# Mutating a minibinder against a LamD-like capsid decoration protein

The target is a LamD-like capsid decoration protein from Zierdtviridae.

Target sequence: MAGLTPTRTNNQNVRDHTWLASREGVENARSITLHYASLNAAGTHKLENWVRGGTPLGEITTAGATKGQLGLYDPTATDGRQKHAGFLLDSVQLSDPVTGQANTPITGALHQRGQVLVNRLPVAFDASDADVSPYFIYRTQ

Starting binder: QSRAERAAERLRRLVAAGPETLAQIPVDQLMEMLSEAEEAMSEEDIKEFFRRAQEAEERRRAAQ

Predicted complex (target, then binder):
Amino acid sequence: MAGLTPTRTNNQNVRDHTWLASREGVENARSITLHYASLNAAGTHKLENWVRGGTPLGEITTAGATKGQLGLYDPTATDGRQKHAGFLLDSVQLSDPVTGQANTPITGALHQRGQVLVNRLPVAFDASDADVSPYFIYRTQ
Amino acid sequence: QSRAERAAERLRRLVAAGPETLAQIPVDQLMEMLSEAEEAMSEEDIKEFFRRAQEAEERRRAAQ
């Protein structure tokens, strides 16, 4: 479940938006269900059992139980995640830190348009890729 | 003609003028213009705005 940790510091870190160049689109973020398996993969998008805000996401389009979920954007995927849909707005907890159980269904917010500071994203991101969302201005500064 | 329709007409003209013209306008101001205009813009107009705004950002970077 995204949200409150034992300290107020973790809630403030959940909303650390240093990768946003501005606040356009924040109020219009889409409520989404996250794809656990792809987001649980090792990578700089994770901090312990959390997915970091700014993680680029793609929507699963293949038929099955996970269709419509937003997973880790991966240009080599074939399940729909190869098409960049936007960025996870706020950090989200993927699993219980005590039991290790996945927090399915996992709810997050999809940032779908605005201005992004590419060098502050939690992963390397090639803004020149043809499948990257056209609804952003990708800035370095 | 509504406020949003006037804003959209202004923004479409500005977008059509090209990325050199857009590069003269701070990107935060361009995004504010989009916010004022968007309810009177089609999805195609919005995509064209972002396409040209991205070209303008590339022009700004190249000029540094």

All structures and outcomes here come from computation, not from experiment.

## D28Y

Problem: Binder D28, on helix 3, hydrogen-bonds to target Q115. Is D28Y predicted to give the target a stronger partner than the starting design?

Solution: No, a weaker one, so the start remains the incumbent, the best design so far. The mutant cannot be placed reliably; tyrosine probably cannot reproduce aspartate's polar contact.

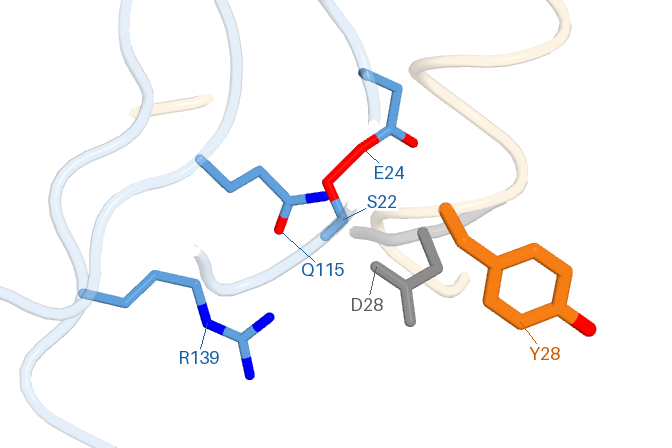
D28Y, with the old side chain gray, the new one orange, and target residues, including Q115 and R139, blue. These views use one predicted model apiece and draw its polar contacts as dashes; the text counts only contacts that most of the models share.

## R61E

Problem: Binder R61, on helix 4, hydrogen-bonds to the backbone of target Y138. Is predicted binding preserved, improved or reduced following R61E?

Solution: Improved, and R61E is carried forward. Glutamate rests against target T140 and hydrogen-bonds to its backbone and side chain, suggesting that this loop suits a hydrogen-bond acceptor.

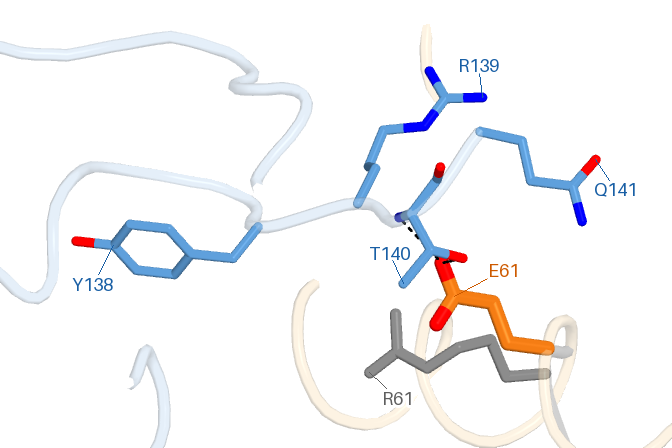
R61E beside target Y138 and T140.

## Q54N

Problem: Binder Q54, on helix 4, lies against target Y138 and hydrogen-bonds to its backbone. Where does Q54N land relative to the incumbent?

Solution: Above it in predicted binding, so Q54N is kept. Asparagine bonds to the backbones of target F136 and Y138, its shorter amide apparently fitting this strand. Binder K47 gains contact with target P134, while binder Q64 loses its bond to target Q141.

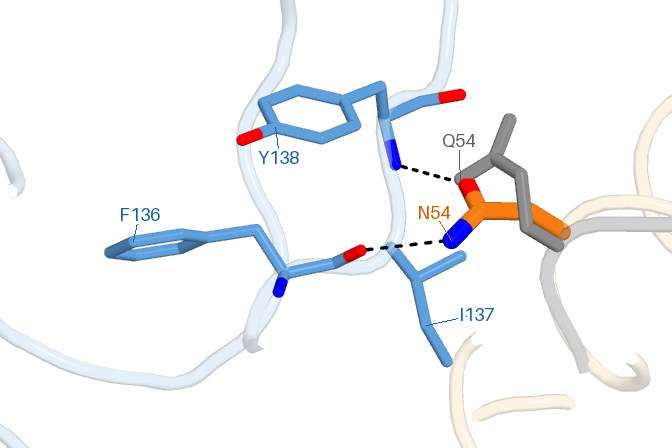
Q54N beside target F136 and Y138.

## L34K

Problem: Binder L34, on helix 3, only grazes target R113. Could L34K weaken the interaction?

Solution: Yes, it is predicted to weaken it greatly. Salt bridges form from lysine to target E24 and from binder D28 to target R139, but binder V27 and K47 lose contact with target Q115 and P134, respectively. These contacts do not explain so large a drop.

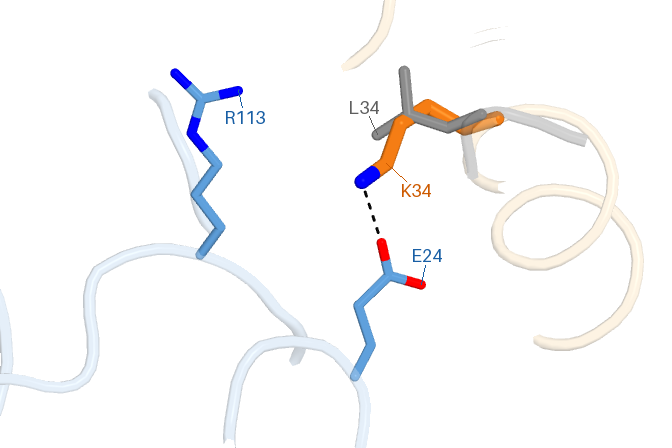
L34K beside target E24 and R113.

## V27R, K47E and N54E

Problem: Binder V27 (helix 3) touches target Q115 and I137, binder K47 (helix 4) touches target P134 and Y135, and binder N54 bonds to the target strand. What verdict describes these mutations' predicted effect on binding?

Solution: Decline. It is steep, and no trustworthy complex emerges. New charges may disrupt packing and backbone bonding, but no single mutation can be blamed.

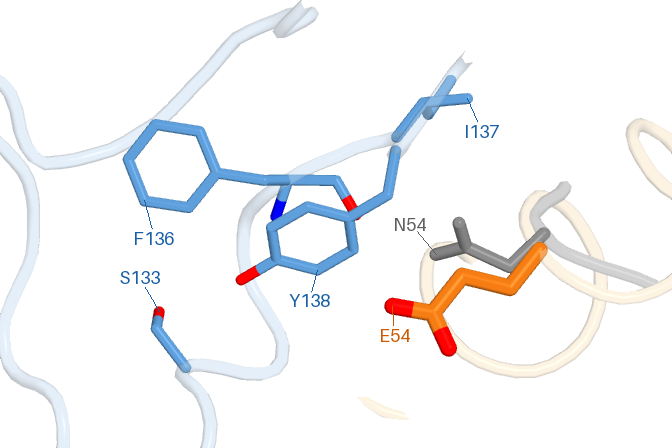
N54E overlaid on the earlier pose, near target F136 and Y138.

## F50L, A53L and N54H

Problem: On helix 4, binder F50 nestles against target R113 and P134 through I137, binder A53 meets target I137, and binder N54 bonds to the strand. Should these mutations give the target a stronger partner?

Solution: No, a roughly equivalent one is predicted, and the incumbent stays. The binder shifts: its L50 touches target P134 and Y135, its L53 grazes target I137, and its H54 bonds to the backbone of target F136. New helix 3 contacts may offset lost bonds to target Q115 and Y135.

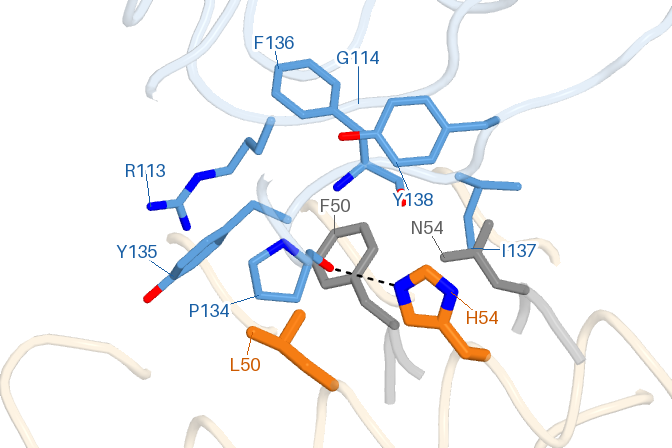
F50L and N54H beside target R113 and P134 through Y138.

## L34V, N54I and E57D

Problem: Binder L34 grazes target R113, and binder N54 bonds to the strand. Binder E57 (helix 4) touches target I137 and salt-bridges target R139. Is predicted binding preserved, improved or reduced in this mutant?

Solution: Sharply reduced, with no reliable placement. Isoleucine's side chain cannot hydrogen-bond and aspartate has less reach; either could contribute.

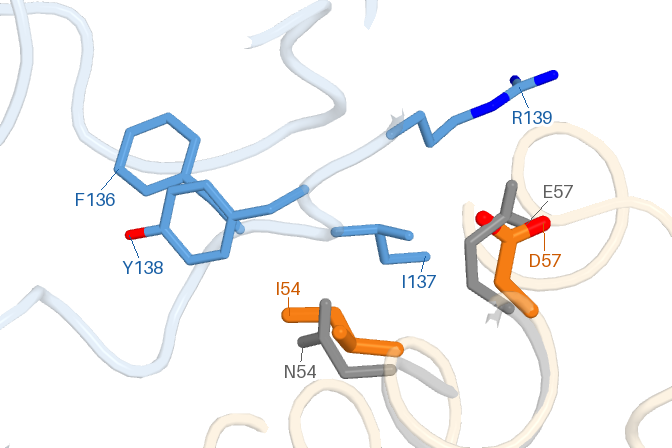
E57D and N54I overlaid on the earlier pose, near target F136 through R139.

## D28L

Problem: Binder D28 hydrogen-bonds to target Q115. Where does D28L land relative to the incumbent?

Solution: Below it in predicted binding. Leucine finds no lasting target contact. Together with D28Y, this suggests that the position needs a small polar or acidic side chain.

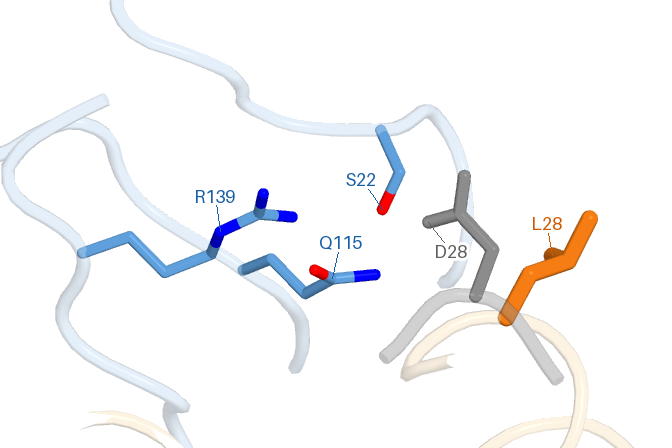
D28L beside target Q115 and R139.

## R3L, I46D and E61R

Problem: Binder R3 (helix 1) has no persistent target contact, binder I46 (helix 4) leans on target Y135, and binder E61 bonds to target T140. Could these mutations weaken the interaction?

Solution: Yes, a large loss is predicted. Binder L3 stays unengaged, while binder D46 salt-bridges target R113 and binder R61 trades target T140 for the Y138 backbone. Binder E38 and E57 lose their salt bridges, so the polar losses plausibly outweigh the gains.

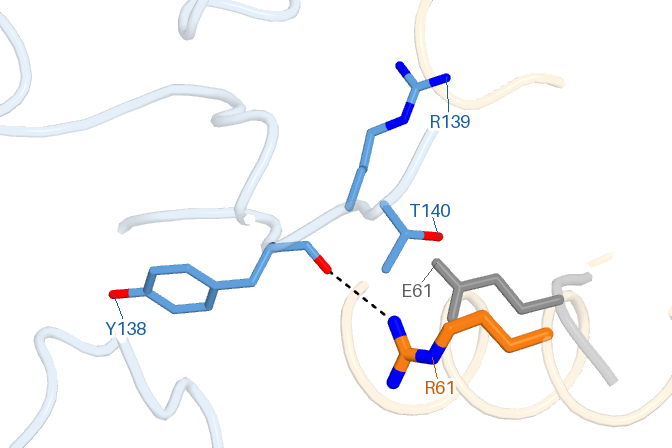
E61R beside target Y138 and T140.

## M31V

Problem: Binder M31, on helix 3, lies against target E24, Q115 and I137. What verdict describes the predicted binding consequence of M31V?

Solution: None. The mutant is about level, and the incumbent stays. Valine only brushes the same residues, so close packing here seems dispensable.

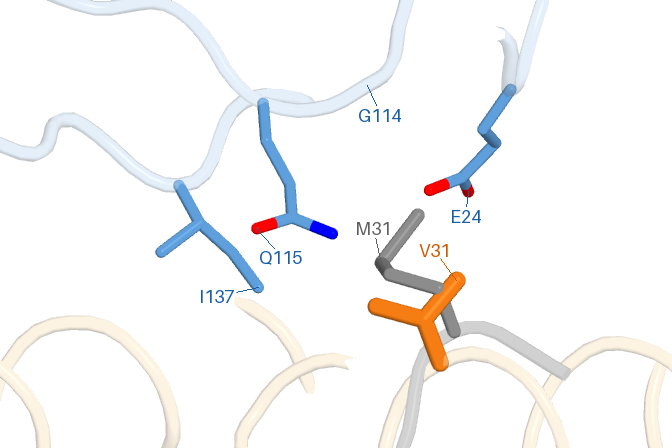
M31V beside target E24, Q115 and I137.

## E38L, N54R and E61R

Problem: Binder E38 (helix 3) salt-bridges target R113, while binder N54 and E61 bond to the target's strand and T140, respectively. Should these mutations give the target a stronger partner?

Solution: No, a far weaker one is predicted. Binder L38 touches target R113 without pairing charges, binder R54 bonds to the backbones of target P134 and F136, and binder R61 disengages. Losing both acids may be the cost.

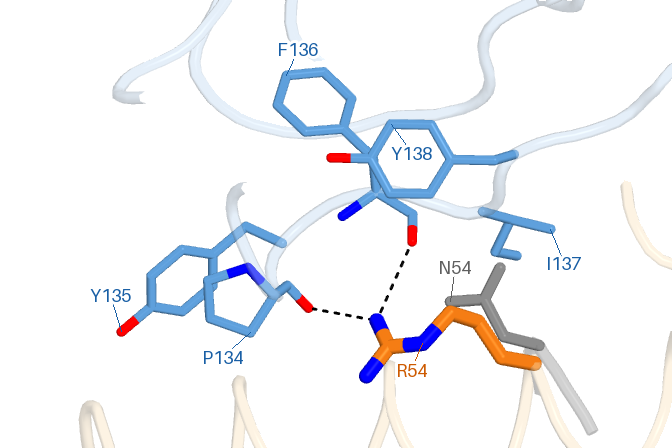
N54R beside target P134 and F136.

## N54V

Problem: Binder N54 bonds to the backbones of target F136 and Y138. Is predicted binding preserved, improved or reduced following N54V?

Solution: Greatly reduced, and the binder's position becomes uncertain. Valine's branched, nonpolar side chain probably leaves the strand's backbone groups without a partner.

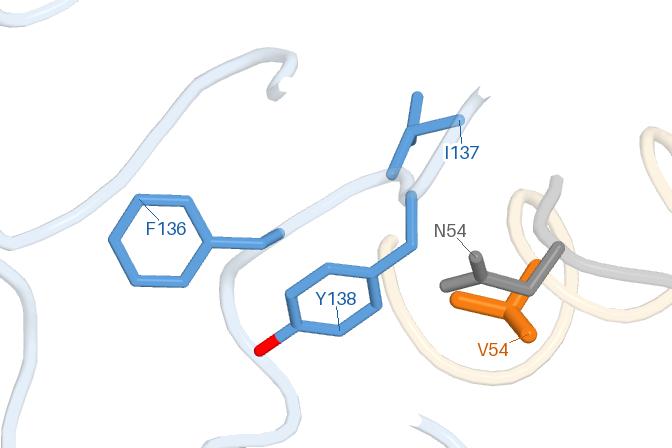
N54V beside target F136 and Y138.

## L34K, F50L and N54Q

Problem: Binder L34 grazes target R113, binder F50 covers target R113 and P134 through I137, and binder N54 bonds to the strand. Where does this mutant land relative to the incumbent?

Solution: Above it in predicted binding; all three mutations join E61 in the new incumbent. Binder K34 salt-bridges target E24, binder L50 sits against target Y135 and I137, and binder Q54 bonds to the backbone of target Y138. Binder D28 gains a salt bridge to target R139, while binder E38 loses its own to target R113.

L34K alone fares badly, and asparagine beats glutamine in the earlier comparison, so the mutations appear interdependent. Perhaps the smaller leucine lets the others settle differently.

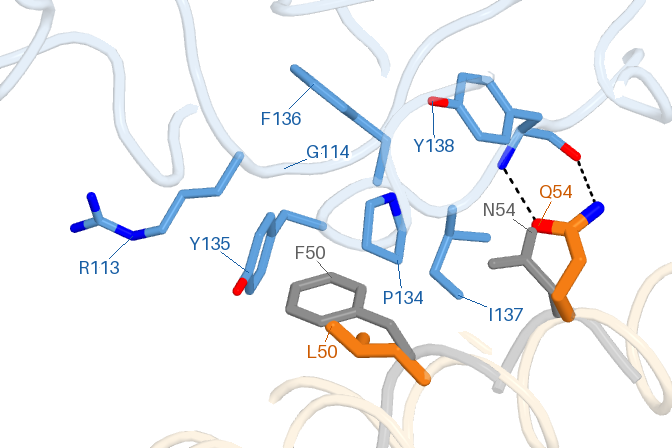
F50L and N54Q beside target Y135, I137 and Y138.

## K34Y, Q54H and E61R

Problem: Binder K34 pairs with target E24, while binder Q54 and E61 bond to target Y138 and T140, respectively. Could these mutations weaken the interaction?

Solution: Yes, they are expected to weaken it severely. No dependable arrangement is found, possibly because polar anchors on both helices change at once.

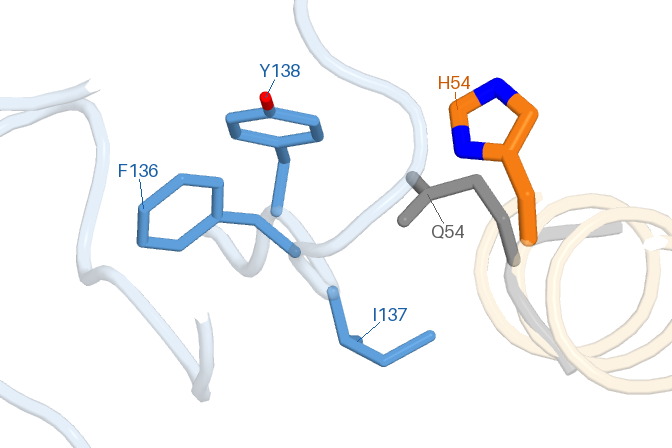
Q54H overlaid on the earlier pose, near target F136 and Y138.

## E43D, K47L and Q54M

Problem: On helix 4, binder E43 hydrogen-bonds to target Y135, binder K47 flanks that tyrosine, and binder Q54 bonds to target Y138. What verdict describes this mutant's predicted change in binding?

Solution: Decline. It is large, and the binder sits differently: its D43 salt-bridges target R139, its L47 meets target G114 and I137, and its M54 meets target Q112, R113 and Y135. The original residues probably help keep helix 4 aligned.

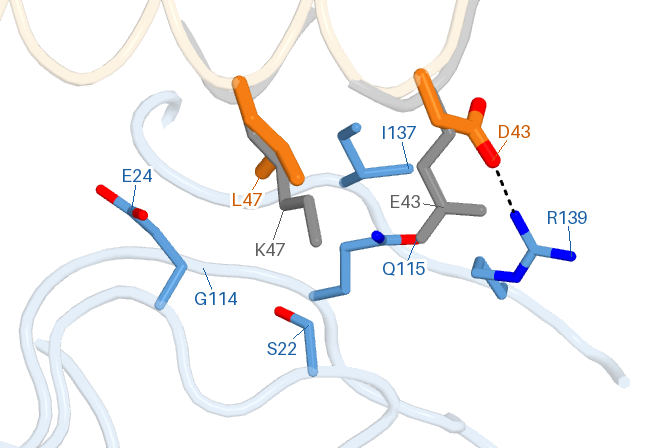
K47L and E43D near target G114, I137 and R139, with the old binder overlaid on the new pose.

## M31I, E38Y and K47A

Problem: Binder M31 touches target I137, binder E38 lies near the similarly charged target E24, and binder K47 touches target Y135. Should these mutations give the target a stronger partner?

Solution: No, a much weaker one is predicted, with no convincing placement. Added bulk or lost packing may outweigh any relief from charge repulsion.

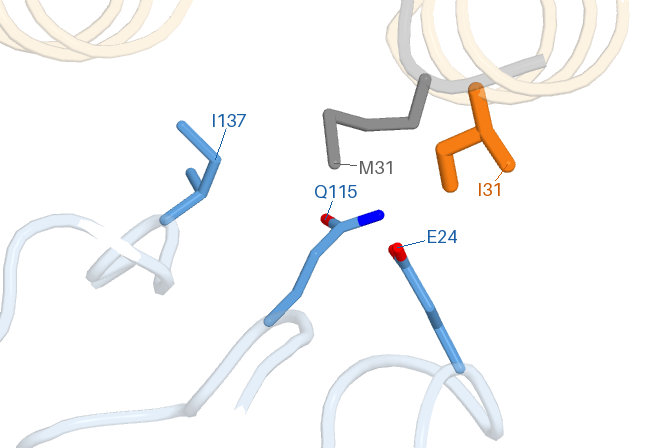
M31I overlaid on the earlier pose, near target E24, Q115 and I137.

## V27W

Problem: Binder V27 rests against target R139. Is predicted binding preserved, improved or reduced following V27W?

Solution: Heavily reduced. The complex cannot be modelled with confidence, and tryptophan is probably too large for the space valine fills.

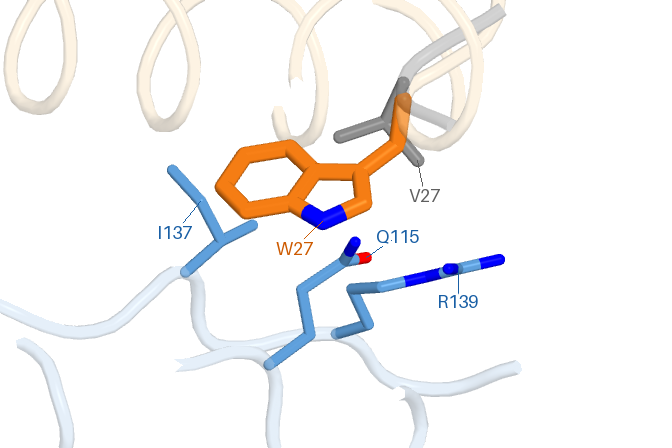
V27W overlaid on the earlier pose, near target Q115, I137 and R139.

## K34Y, K47V and E57D

Problem: Binder K34 pairs with target E24, while binder K47 and E57 lie against target Y135 and R139, respectively. Where does this mutant land relative to the incumbent?

Solution: Far below it in predicted binding, with its placement unresolved. Removing a salt bridge and shortening two contacting side chains may all contribute.

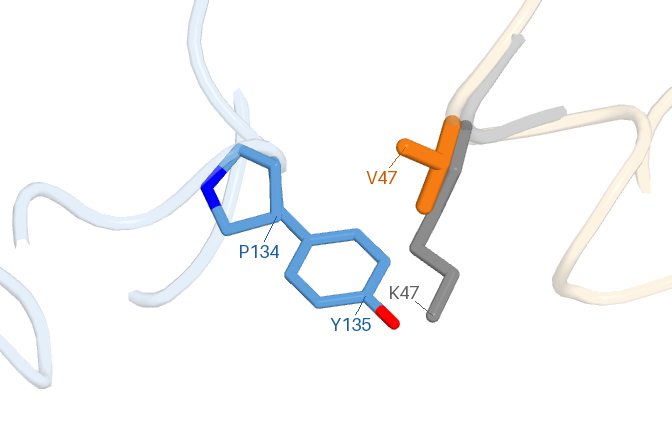
K47V beside target P134 and Y135.

## The final design

The best design is the L34K, F50L and N54Q mutant. It differs from the start by L34K, F50L and R61E, and is predicted to bind far better, with a confidently modelled interface.

Final binder: QSRAERAAERLRRLVAAGPETLAQIPVDQLMEMKSEAEEAMSEEDIKEFLRRAQEAEERREAAQ

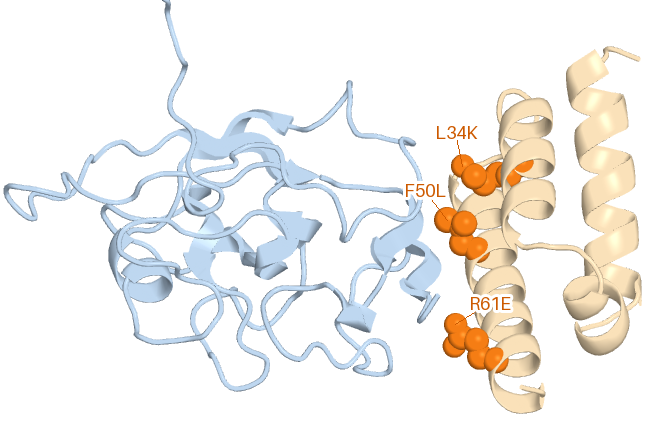
The final complex, with the target pale blue, the binder pale orange, and side chains that differ from the start as orange spheres.

## What this target wants

The predictions favor binder helices 3 and 4 lying against target Y135 through T140 and nearby Q115 and E24. On helix 4, they favor glutamate at 61 for target T140 and an amide at 54 for the strand backbone, with asparagine or glutamine preferred according to context. A hydrophobic residue at binder position 50 covers target Y135 and I137. Binder E43, K47 and E57 add support, though none is tested alone.

On helix 3, the predictions favor a compact residue at 27 and aspartate at 28, facing target Q115 and R139. Binder position 31 tolerates valine, while lysine at 34 is favored only alongside binder L50 and Q54.

They disfavor great bulk at 27, leucine or tyrosine at 28, nonpolar side chains at 54, and arginine at 61.